Scientist: How does a nanobody grip a site where exposed backbone and greasy side chains sit among charges of both signs? The target is a putative RNA-binding Zn ribbon-like protein from Actinomycetes.

Target sequence: MSKVVRSDEDLLLTLLNSSPLLDGEPRDELRGPGAGAWLRTHEIPGTPRTSRELRDAIAAVVRGEARPTTLQHYLHAVRQIPVLTEEGVQWKTIGGGIGARAVLAWAALGDRLRACENDQECRLFLIDRSKPNTRRWCSMKTCGNRLKARRHHEKLKSPTD

Starting nanobody: QVQLQESGGGLVQAGDSLRLSCTTSGSTAGYKVMGWFRQAPGEEREFGASILRSDDTDYADSVKGRFTISRDNAKNTVYLQMNSLKAEDTAVYYCAASRGYSFSRSEESYYWGQGTQVTVSS

This is the structural model for those sequences.
Amino acid sequence: MSKVVRSDEDLLLTLLNSSPLLDGEPRDELRGPGAGAWLRTHEIPGTPRTSRELRDAIAAVVRGEARPTTLQHYLHAVRQIPVLTEEGVQWKTIGGGIGARAVLAWAALGDRLRACENDQECRLFLIDRSKPNTRRWCSMKTCGNRLKARRHHEKLKSPTD
Amino acid sequence: QVQLQESGGGLVQAGDSLRLSCTTSGSTAGYKVMGWFRQAPGEEREFGASILRSDDTDYADSVKGRFTISRDNAKNTVYLQMNSLKAEDTAVYYCAASRGYSFSRSEESYYWGQGTQVTVSS
Repeated sequence: MSKVVRSDEDLLLTLLNSSPLLDGEPRDELRGPGAGAWLRTHEIPGTPRTSRELRDAIAAVVRGEARPTTLQHYLHAVRQIPVLTEEGVQWKTIGGGIGARAVLAWAALGDRLRACENDQECRLFLIDRSKPNTRRWCSMKTCGNRLKARRHHEKLKSPTD
Repeated sequence: QVQLQESGGGLVQAGDSLRLSCTTSGSTAGYKVMGWFRQAPGEEREFGASILRSDDTDYADSVKGRFTISRDNAKNTVYLQMNSLKAEDTAVYYCAASRGYSFSRSEESYYWGQGTQVTVSS
């Protein structure tokens, strides 16, 4: 197992994807008796309840269902301070916990963090790190092909407008 | 790649009402705000109205109280109901979509329709 520390962006995506649809049924890895173990396995600090609250707040913002300002309270104690190092001044973020780390990761990602466009059958999120930034689905194999097939079928049934 | 198709424009008299429609191809999940801009001849394109997925709306002062933006997610359509039209409302009306949370940011991330002409005669 590599000693590479999980980035805050990957941690955020893992958190956001903890409540998928499986065979059309809602599932929440952060509910029930296995939730604590799931958090430990994925190295996400916090309790299942606070993790669900954080996840759901950011998810609503990413989906456009809530305004970004609803996340402000996660940042209320966050400060940046200058720290002298052998390489000069480094700006260190202090005063925040996992909520601040997740919200700041979301802010840094901007529109590269998106909900899968197959939102009727998929509740997952994606991060598009490519230069074009045009990725639409969490997975082409699962959601991209399904959505393309559905839109093609609908065009064949629709009369010309 | 979202495609936006406007319809419902035309020639009307001052005081009339008109409803514009903007139909999207595919899901709007990646686009958090939809809206309408307009461009009169010789003028810059200006903001008219916007709607978030939460149904929160915003309006330019020049149309507030007269125009209403709404959406029908089942039809992937955003509407602009324009009441009490004035000659000054004559313009090409463009539907727009953005991945941002408002249209107050750079236009580089906006998708535009082809536009539909609205002409209000006196």

Colleague: Every structure and effect here is predicted, with no binding measurements behind it. Numbering is sequential along each chain, not an antibody scheme. Initially, the binder's CDR1 touches target E117, V62 and G64, while CDR2 lies along G64, E65 and R67. CDR3 reaches the target's charged D111 and R114 and its hydrophobic V61, P68 and W106.

Scientist: Tell me whether the binder substitutions S27→G + Y31→R affect binding.

Colleague: They seem to: predicted binding weakens, and no reliable pose emerges. Binder S27 originally rests against target E117, while Y31 has no stable partner. Either substitution could be responsible.

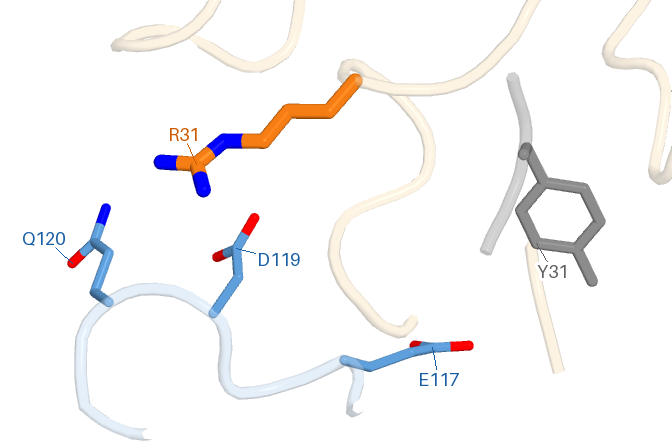
Y31→R overlaid on the earlier pose near target E117, D119 and Q120, with the old side chain gray, the new orange and target residues blue. Each close-up shows one of several predicted models, with close polar atoms joined by dashes; only those that persist from model to model count as bonds in the text.

Scientist: Describe how D56→E + Y101→W binds compared with the running best.

Colleague: More weakly, by prediction, with an uncertain pose. Binder D56 normally salt-bridges target R67, and Y101 fits against target V61, P68 and W106. Both replacements are larger, which may spoil the fit.

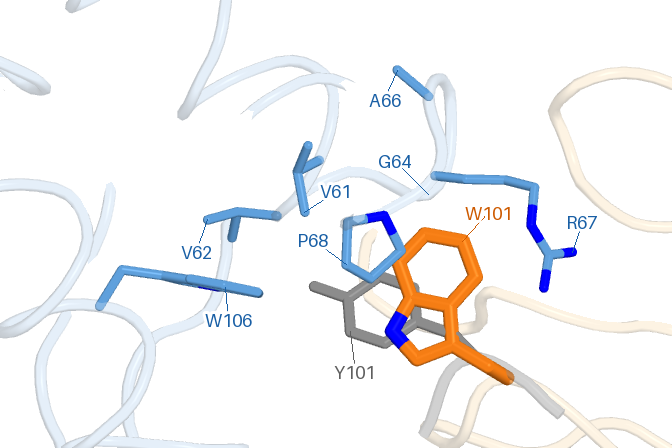
Y101→W beside target V61, P68 and W106.

Scientist: Could you help me understand the effect of L52→Q + R99→S on recognition?

Colleague: Predicted recognition suffers greatly, and the binder cannot be placed reliably. Its L52 leans on target R67, and its R99 salt-bridges target D111. Serine cannot replace that charge or reach, though glutamine may hurt too.

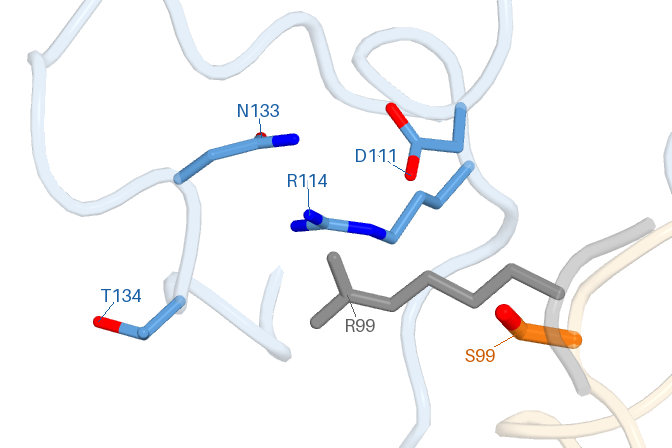
R99→S near target D111, R114 and N133.

Scientist: What is the expected affinity change for R53→N + D56→N?

Colleague: A predicted decrease, without a trustworthy pose. Binder R53 touches target G64, and neutralising D56 removes the charge pairing with target R67. Their effects cannot be separated.

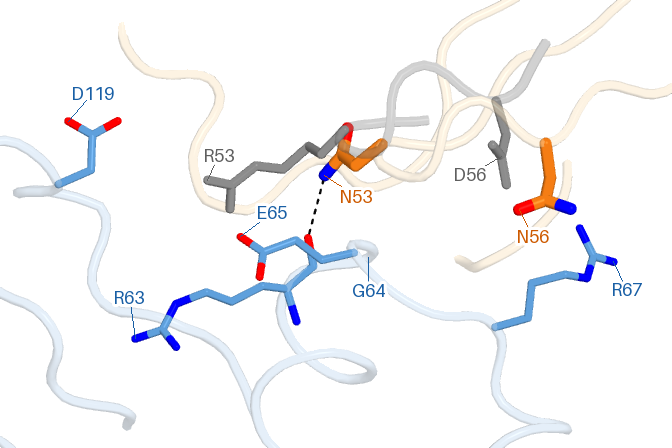
R53→N + D56→N near target G64, E65 and R67.

Scientist: So if I introduce L52→F + S54→G, does binding go down?

Colleague: No, predicted binding rises sharply, making this the running best. Binder F52 covers target G64 and A66 as well as leucine's partner, R67. Binder G54 stops touching target E65 but keeps the backbone hydrogen bond to G64. A broad ring beside a minimal residue plausibly fits this loop more closely.

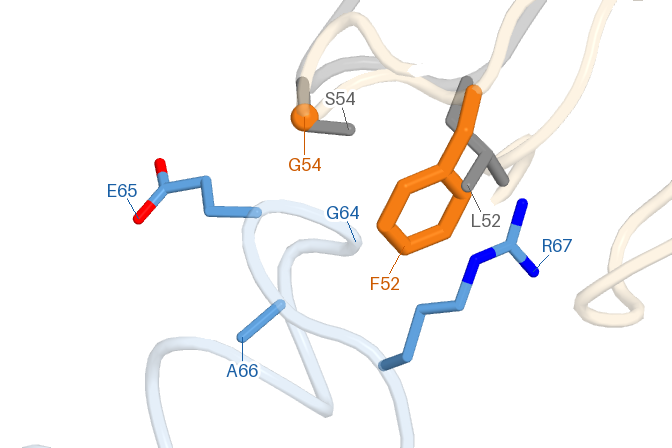
L52→F + S54→G beside target G64, E65, A66 and R67.

Scientist: Is G30→L + D56→W tolerated without loss of affinity?

Colleague: No, the predicted loss is large and the pose unresolved. Binder G30 has no regular partner, and replacing D56 gives up the salt bridge to target R67. This round cannot apportion blame.

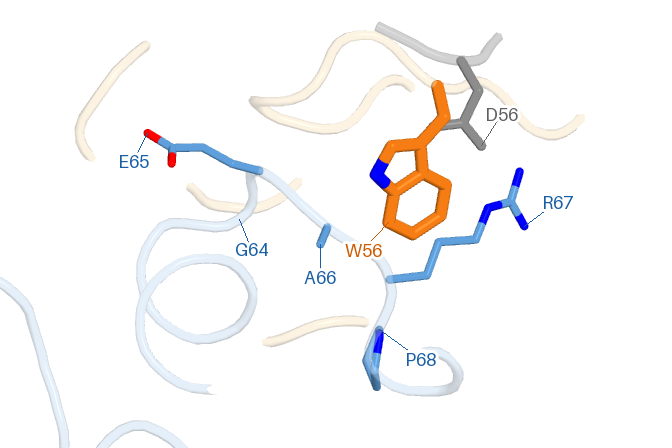
D56→W near target G64, A66 and R67.

Scientist: Does G30→L + D55→G affect binding?

Colleague: Apparently: modelled binding weakens. Binder L30 only grazes target E117, and position 55 touches nothing consistently, before or after. The pose shifts, and binder S27 and A29 lose contacts with target E117, so leucine may disturb CDR1.

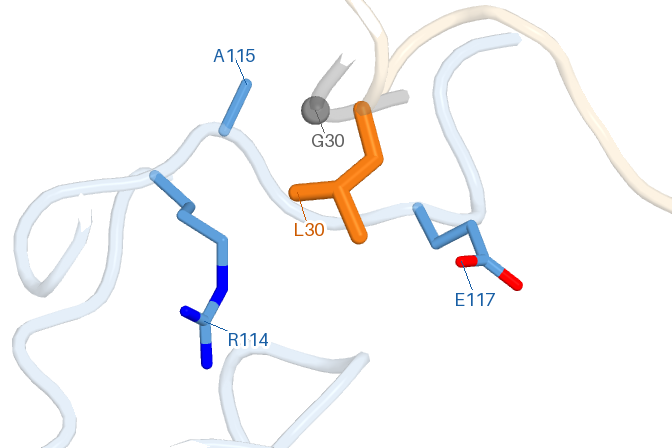
G30→L near target R114, A115 and E117.

Scientist: How does D56→W + S109→A compare with the running best?

Colleague: It is predicted to bind more tightly and is carried forward. Binder W56 trades the salt bridge for broad contact with target G64 through R67, while position 109 stays off the interface. The pose shifts, and binder K32 gains a hydrogen bond to target V62's backbone. In hindsight, G30→L looks the likelier liability in its pairing with tryptophan.

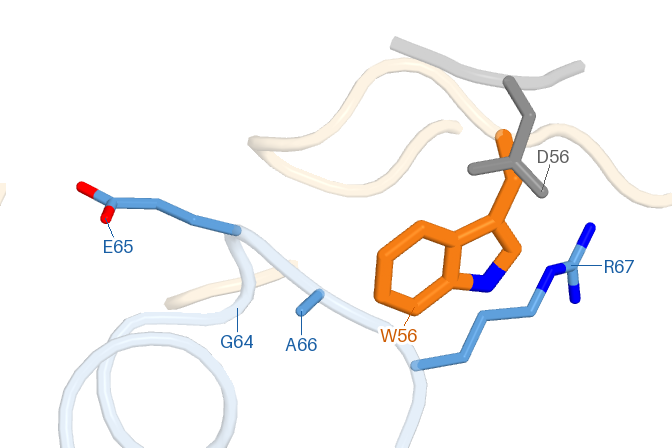
D56→W beside target G64, E65, A66 and R67.

Scientist: What does D55→G + F103→M do to recognition?

Colleague: Predicted recognition improves, giving a new running best. Neither binder position holds a lasting target contact before or after, so contacts don't explain the gain.

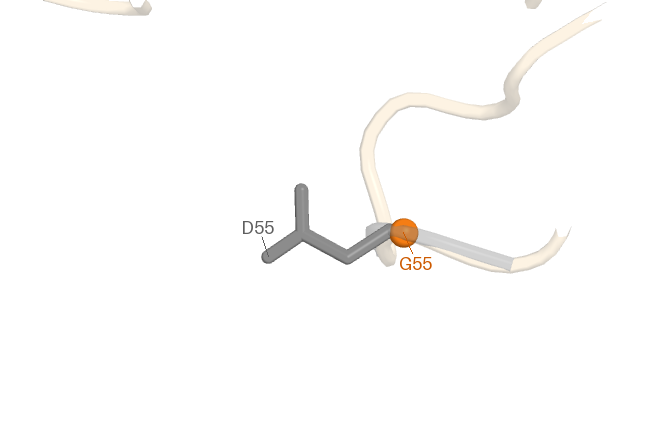
D55→G, with no target residue close enough to draw.

Scientist: What affinity change is expected for Y101→E + Y111→M?

Colleague: A large predicted decrease. Binder E101 still touches target P68 and W106, but loses V61, V62 and the hydrogen bond tyrosine now makes to W106. Binder M111 drops a faint contact with target E117. A carboxylate probably suits the greasy patch poorly.

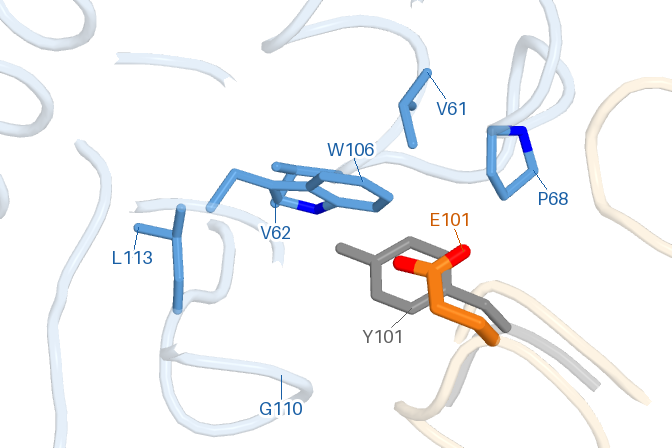
Y101→E near target V61, V62, P68 and W106.

Scientist: If I introduce S27→R + G54→F, does binding drop?

Colleague: Yes, steeply in the prediction. Binder R27 loses serine's hydrogen bond to target E117's backbone and merely brushes its surroundings. Binder F54 touches target G64 and E65 but forfeits the backbone bond to G64. Bulk seems to displace close polar contacts at both positions.

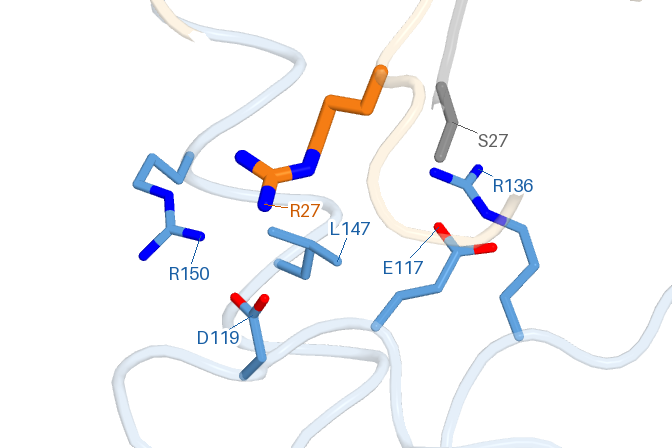
S27→R near target E117, D119 and R136.

Scientist: Is R53→Q + Y101→M tolerated?

Colleague: No, predicted affinity falls heavily, and no dependable pose remains. In the running best, binder R53 hydrogen-bonds to the backbone of target R63 and G64. Methionine lacks the ring and hydroxyl that Y101 presents to the hydrophobic patch. Either change could matter.

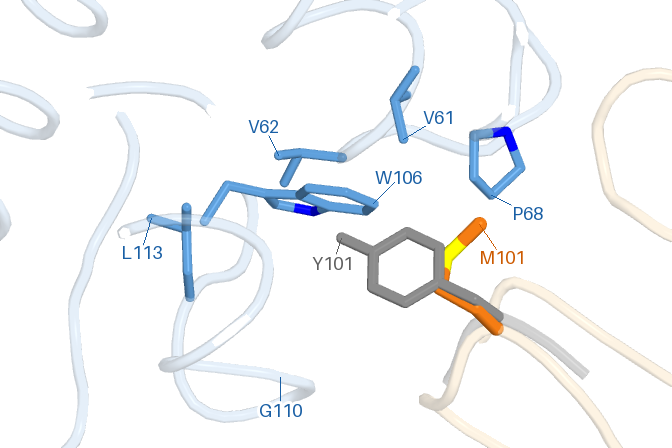
Y101→M near target V61, P68 and W106.

Scientist: Tell me whether R99→P + Y111→S affects binding.

Colleague: It seems to: predicted binding weakens greatly. Binder P99 loses arginine's salt bridge to target D111, contact with R114 and hydrogen bond to N133's backbone. Position 111 gives up only a glancing contact, so I suspect arginine's loss matters more.

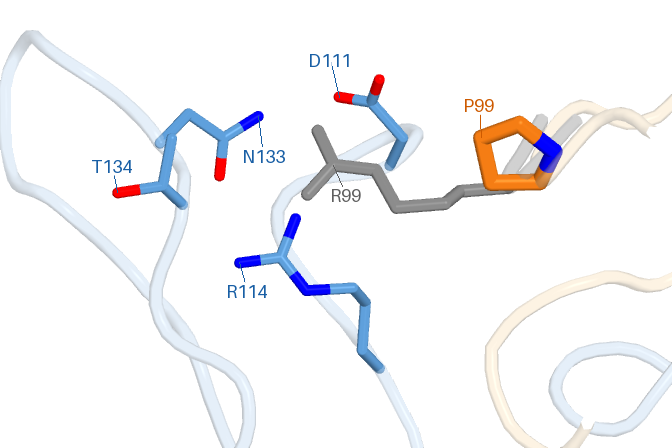
R99→P near target D111, R114 and N133.

Scientist: Describe how G30→R + Y101→W binds relative to the running best.

Colleague: Far more weakly, as modelled. Binder R30 turns a marginal contact with target E117 into a salt bridge, but approaches the target's positive R136. Binder W101 loses target V61, V62 and the hydrogen bond to W106, suggesting that a bigger ring fits less well.

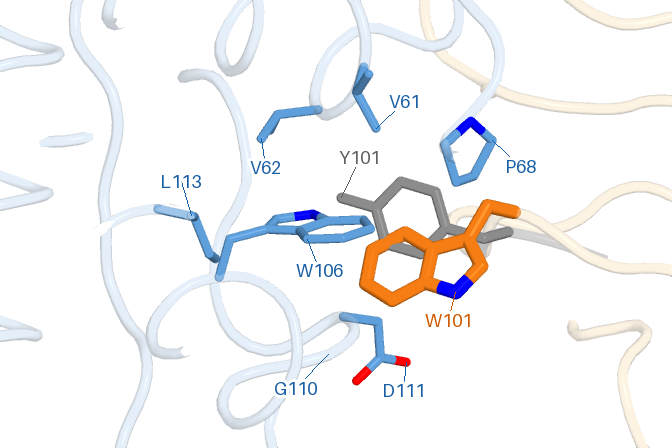
Y101→W near target V61, V62, P68 and W106.

Scientist: I wonder how K32→D + R99→D affects recognition.

Colleague: Predicted recognition suffers badly, with no credible placement. Binder K32 normally lies along target V62 through G64, bonding to V62's backbone. Aspartate is much shorter, and at position 99 it would likely repel arginine's partner, target D111.

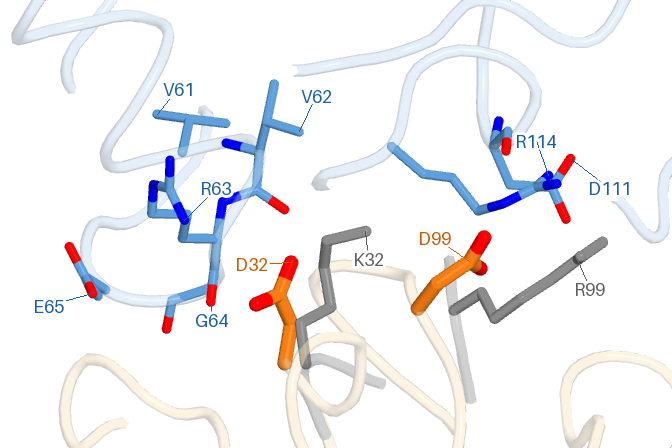
K32→D + R99→D overlaid on the earlier pose near target V62, R63, D111 and R114.

Scientist: And the expected affinity change for S27→A + R53→S?

Colleague: A large computed decrease. Binder A27 still touches target E117 but loses the hydrogen bond. Binder S53 keeps a bond to target R63's backbone, yet loses the one to G64 and contact with E65. Staying small is apparently not enough at position 27, though serine at 53 may contribute.

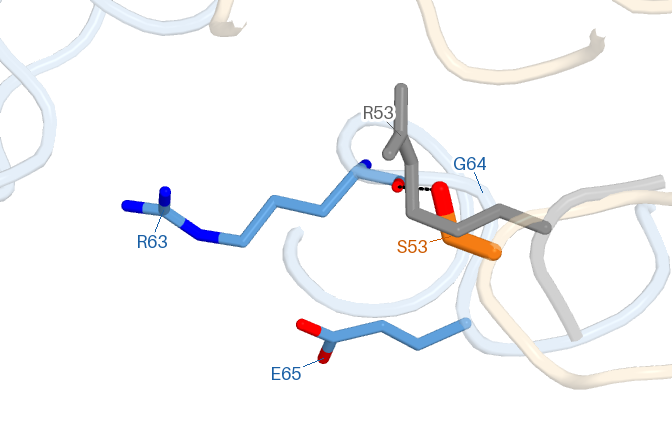
R53→S near target R63, G64 and E65.

Scientist: So with G30→I + Y101→F, does binding go down?

Colleague: Yes, predicted binding drops sharply. Binder I30 makes fuller contact with target E117. Binder F101 retains target V61, P68 and W106 but loses V62 and the hydrogen bond. The hydroxyl may matter, although every variant enlarging position 30 also fares worse.

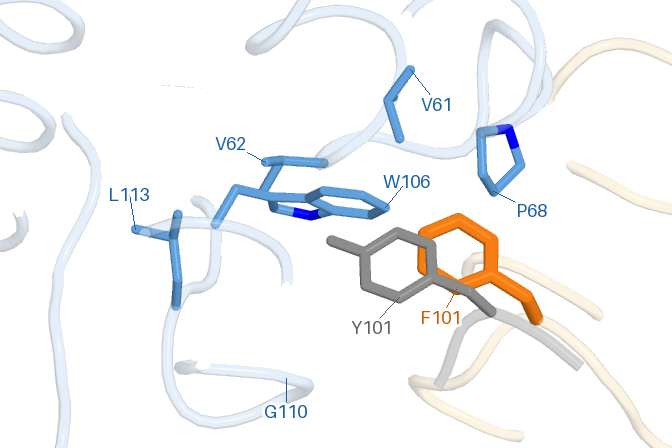
Y101→F near target V61, V62, P68 and W106.

Scientist: Is R53→H + G54→A tolerated without losing affinity?

Colleague: No, the predicted loss is large. Binder H53 still touches target G64 but loses both hydrogen bonds to the target's backbone. Binder A54 keeps its bond to G64 and adds contact with E65, which points tentatively to histidine.

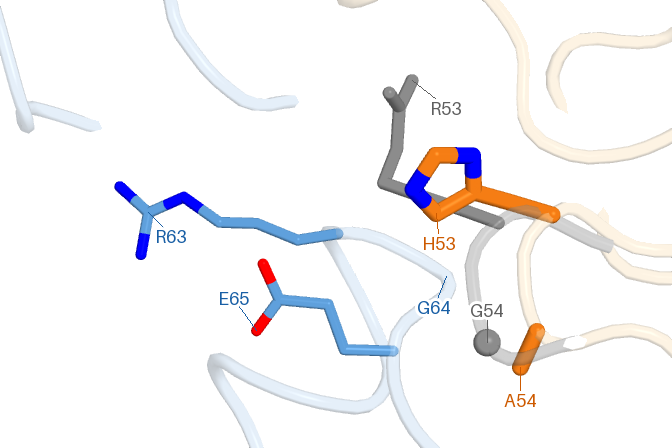
R53→H + G54→A near target R63, G64 and E65.

Scientist: Which design comes out best overall?

Colleague: The one carrying L52→F + S54→G + D55→G + D56→W + F103→M + S109→A. It has a confidently modelled interface and is predicted to bind far better than the start.

Final sequence: QVQLQESGGGLVQAGDSLRLSCTTSGSTAGYKVMGWFRQAPGEEREFGASIFRGGWTDYADSVKGRFTISRDNAKNTVYLQMNSLKAEDTAVYYCAASRGYSMSRSEEAYYWGQGTQVTVSS

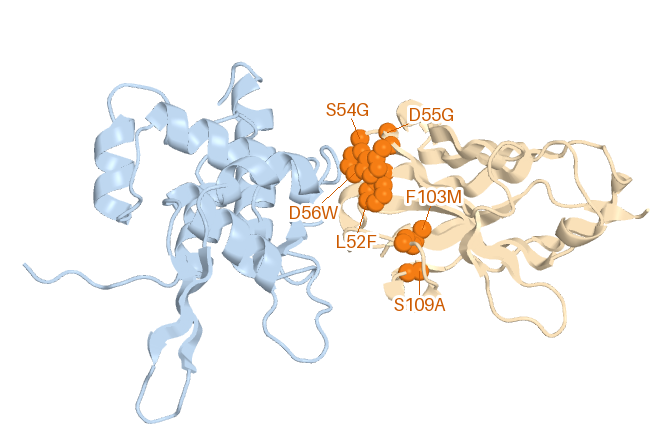
The final complex, with the target pale blue, the binder pale orange and side chains differing from the start as orange spheres.

Scientist: What does this target want from a binder?

Colleague: Substitutions come in pairs, so individual preferences are inferences. Along the target's R63 to R67 stretch, the predictions favor binder R53 and a tiny G54 for backbone hydrogen bonds, with W56 supplying a broad aromatic surface. F52 arrives with a large gain but has no steady contact in the final pose.

They favor binder Y101, with both ring and hydroxyl, against target V61, V62, P68 and W106. Long, positive side chains suit binder positions 32 and 99, reaching target V62's backbone and D111 respectively. Small polar residues suit binder 27 and 28, where serine and threonine hydrogen-bond to target E117 and D119.

The predictions argue against bulk at binder 27, 30 and 54, acids at 32, 99 and 101, and replacing R53, R99 or Y101, even with a close relative.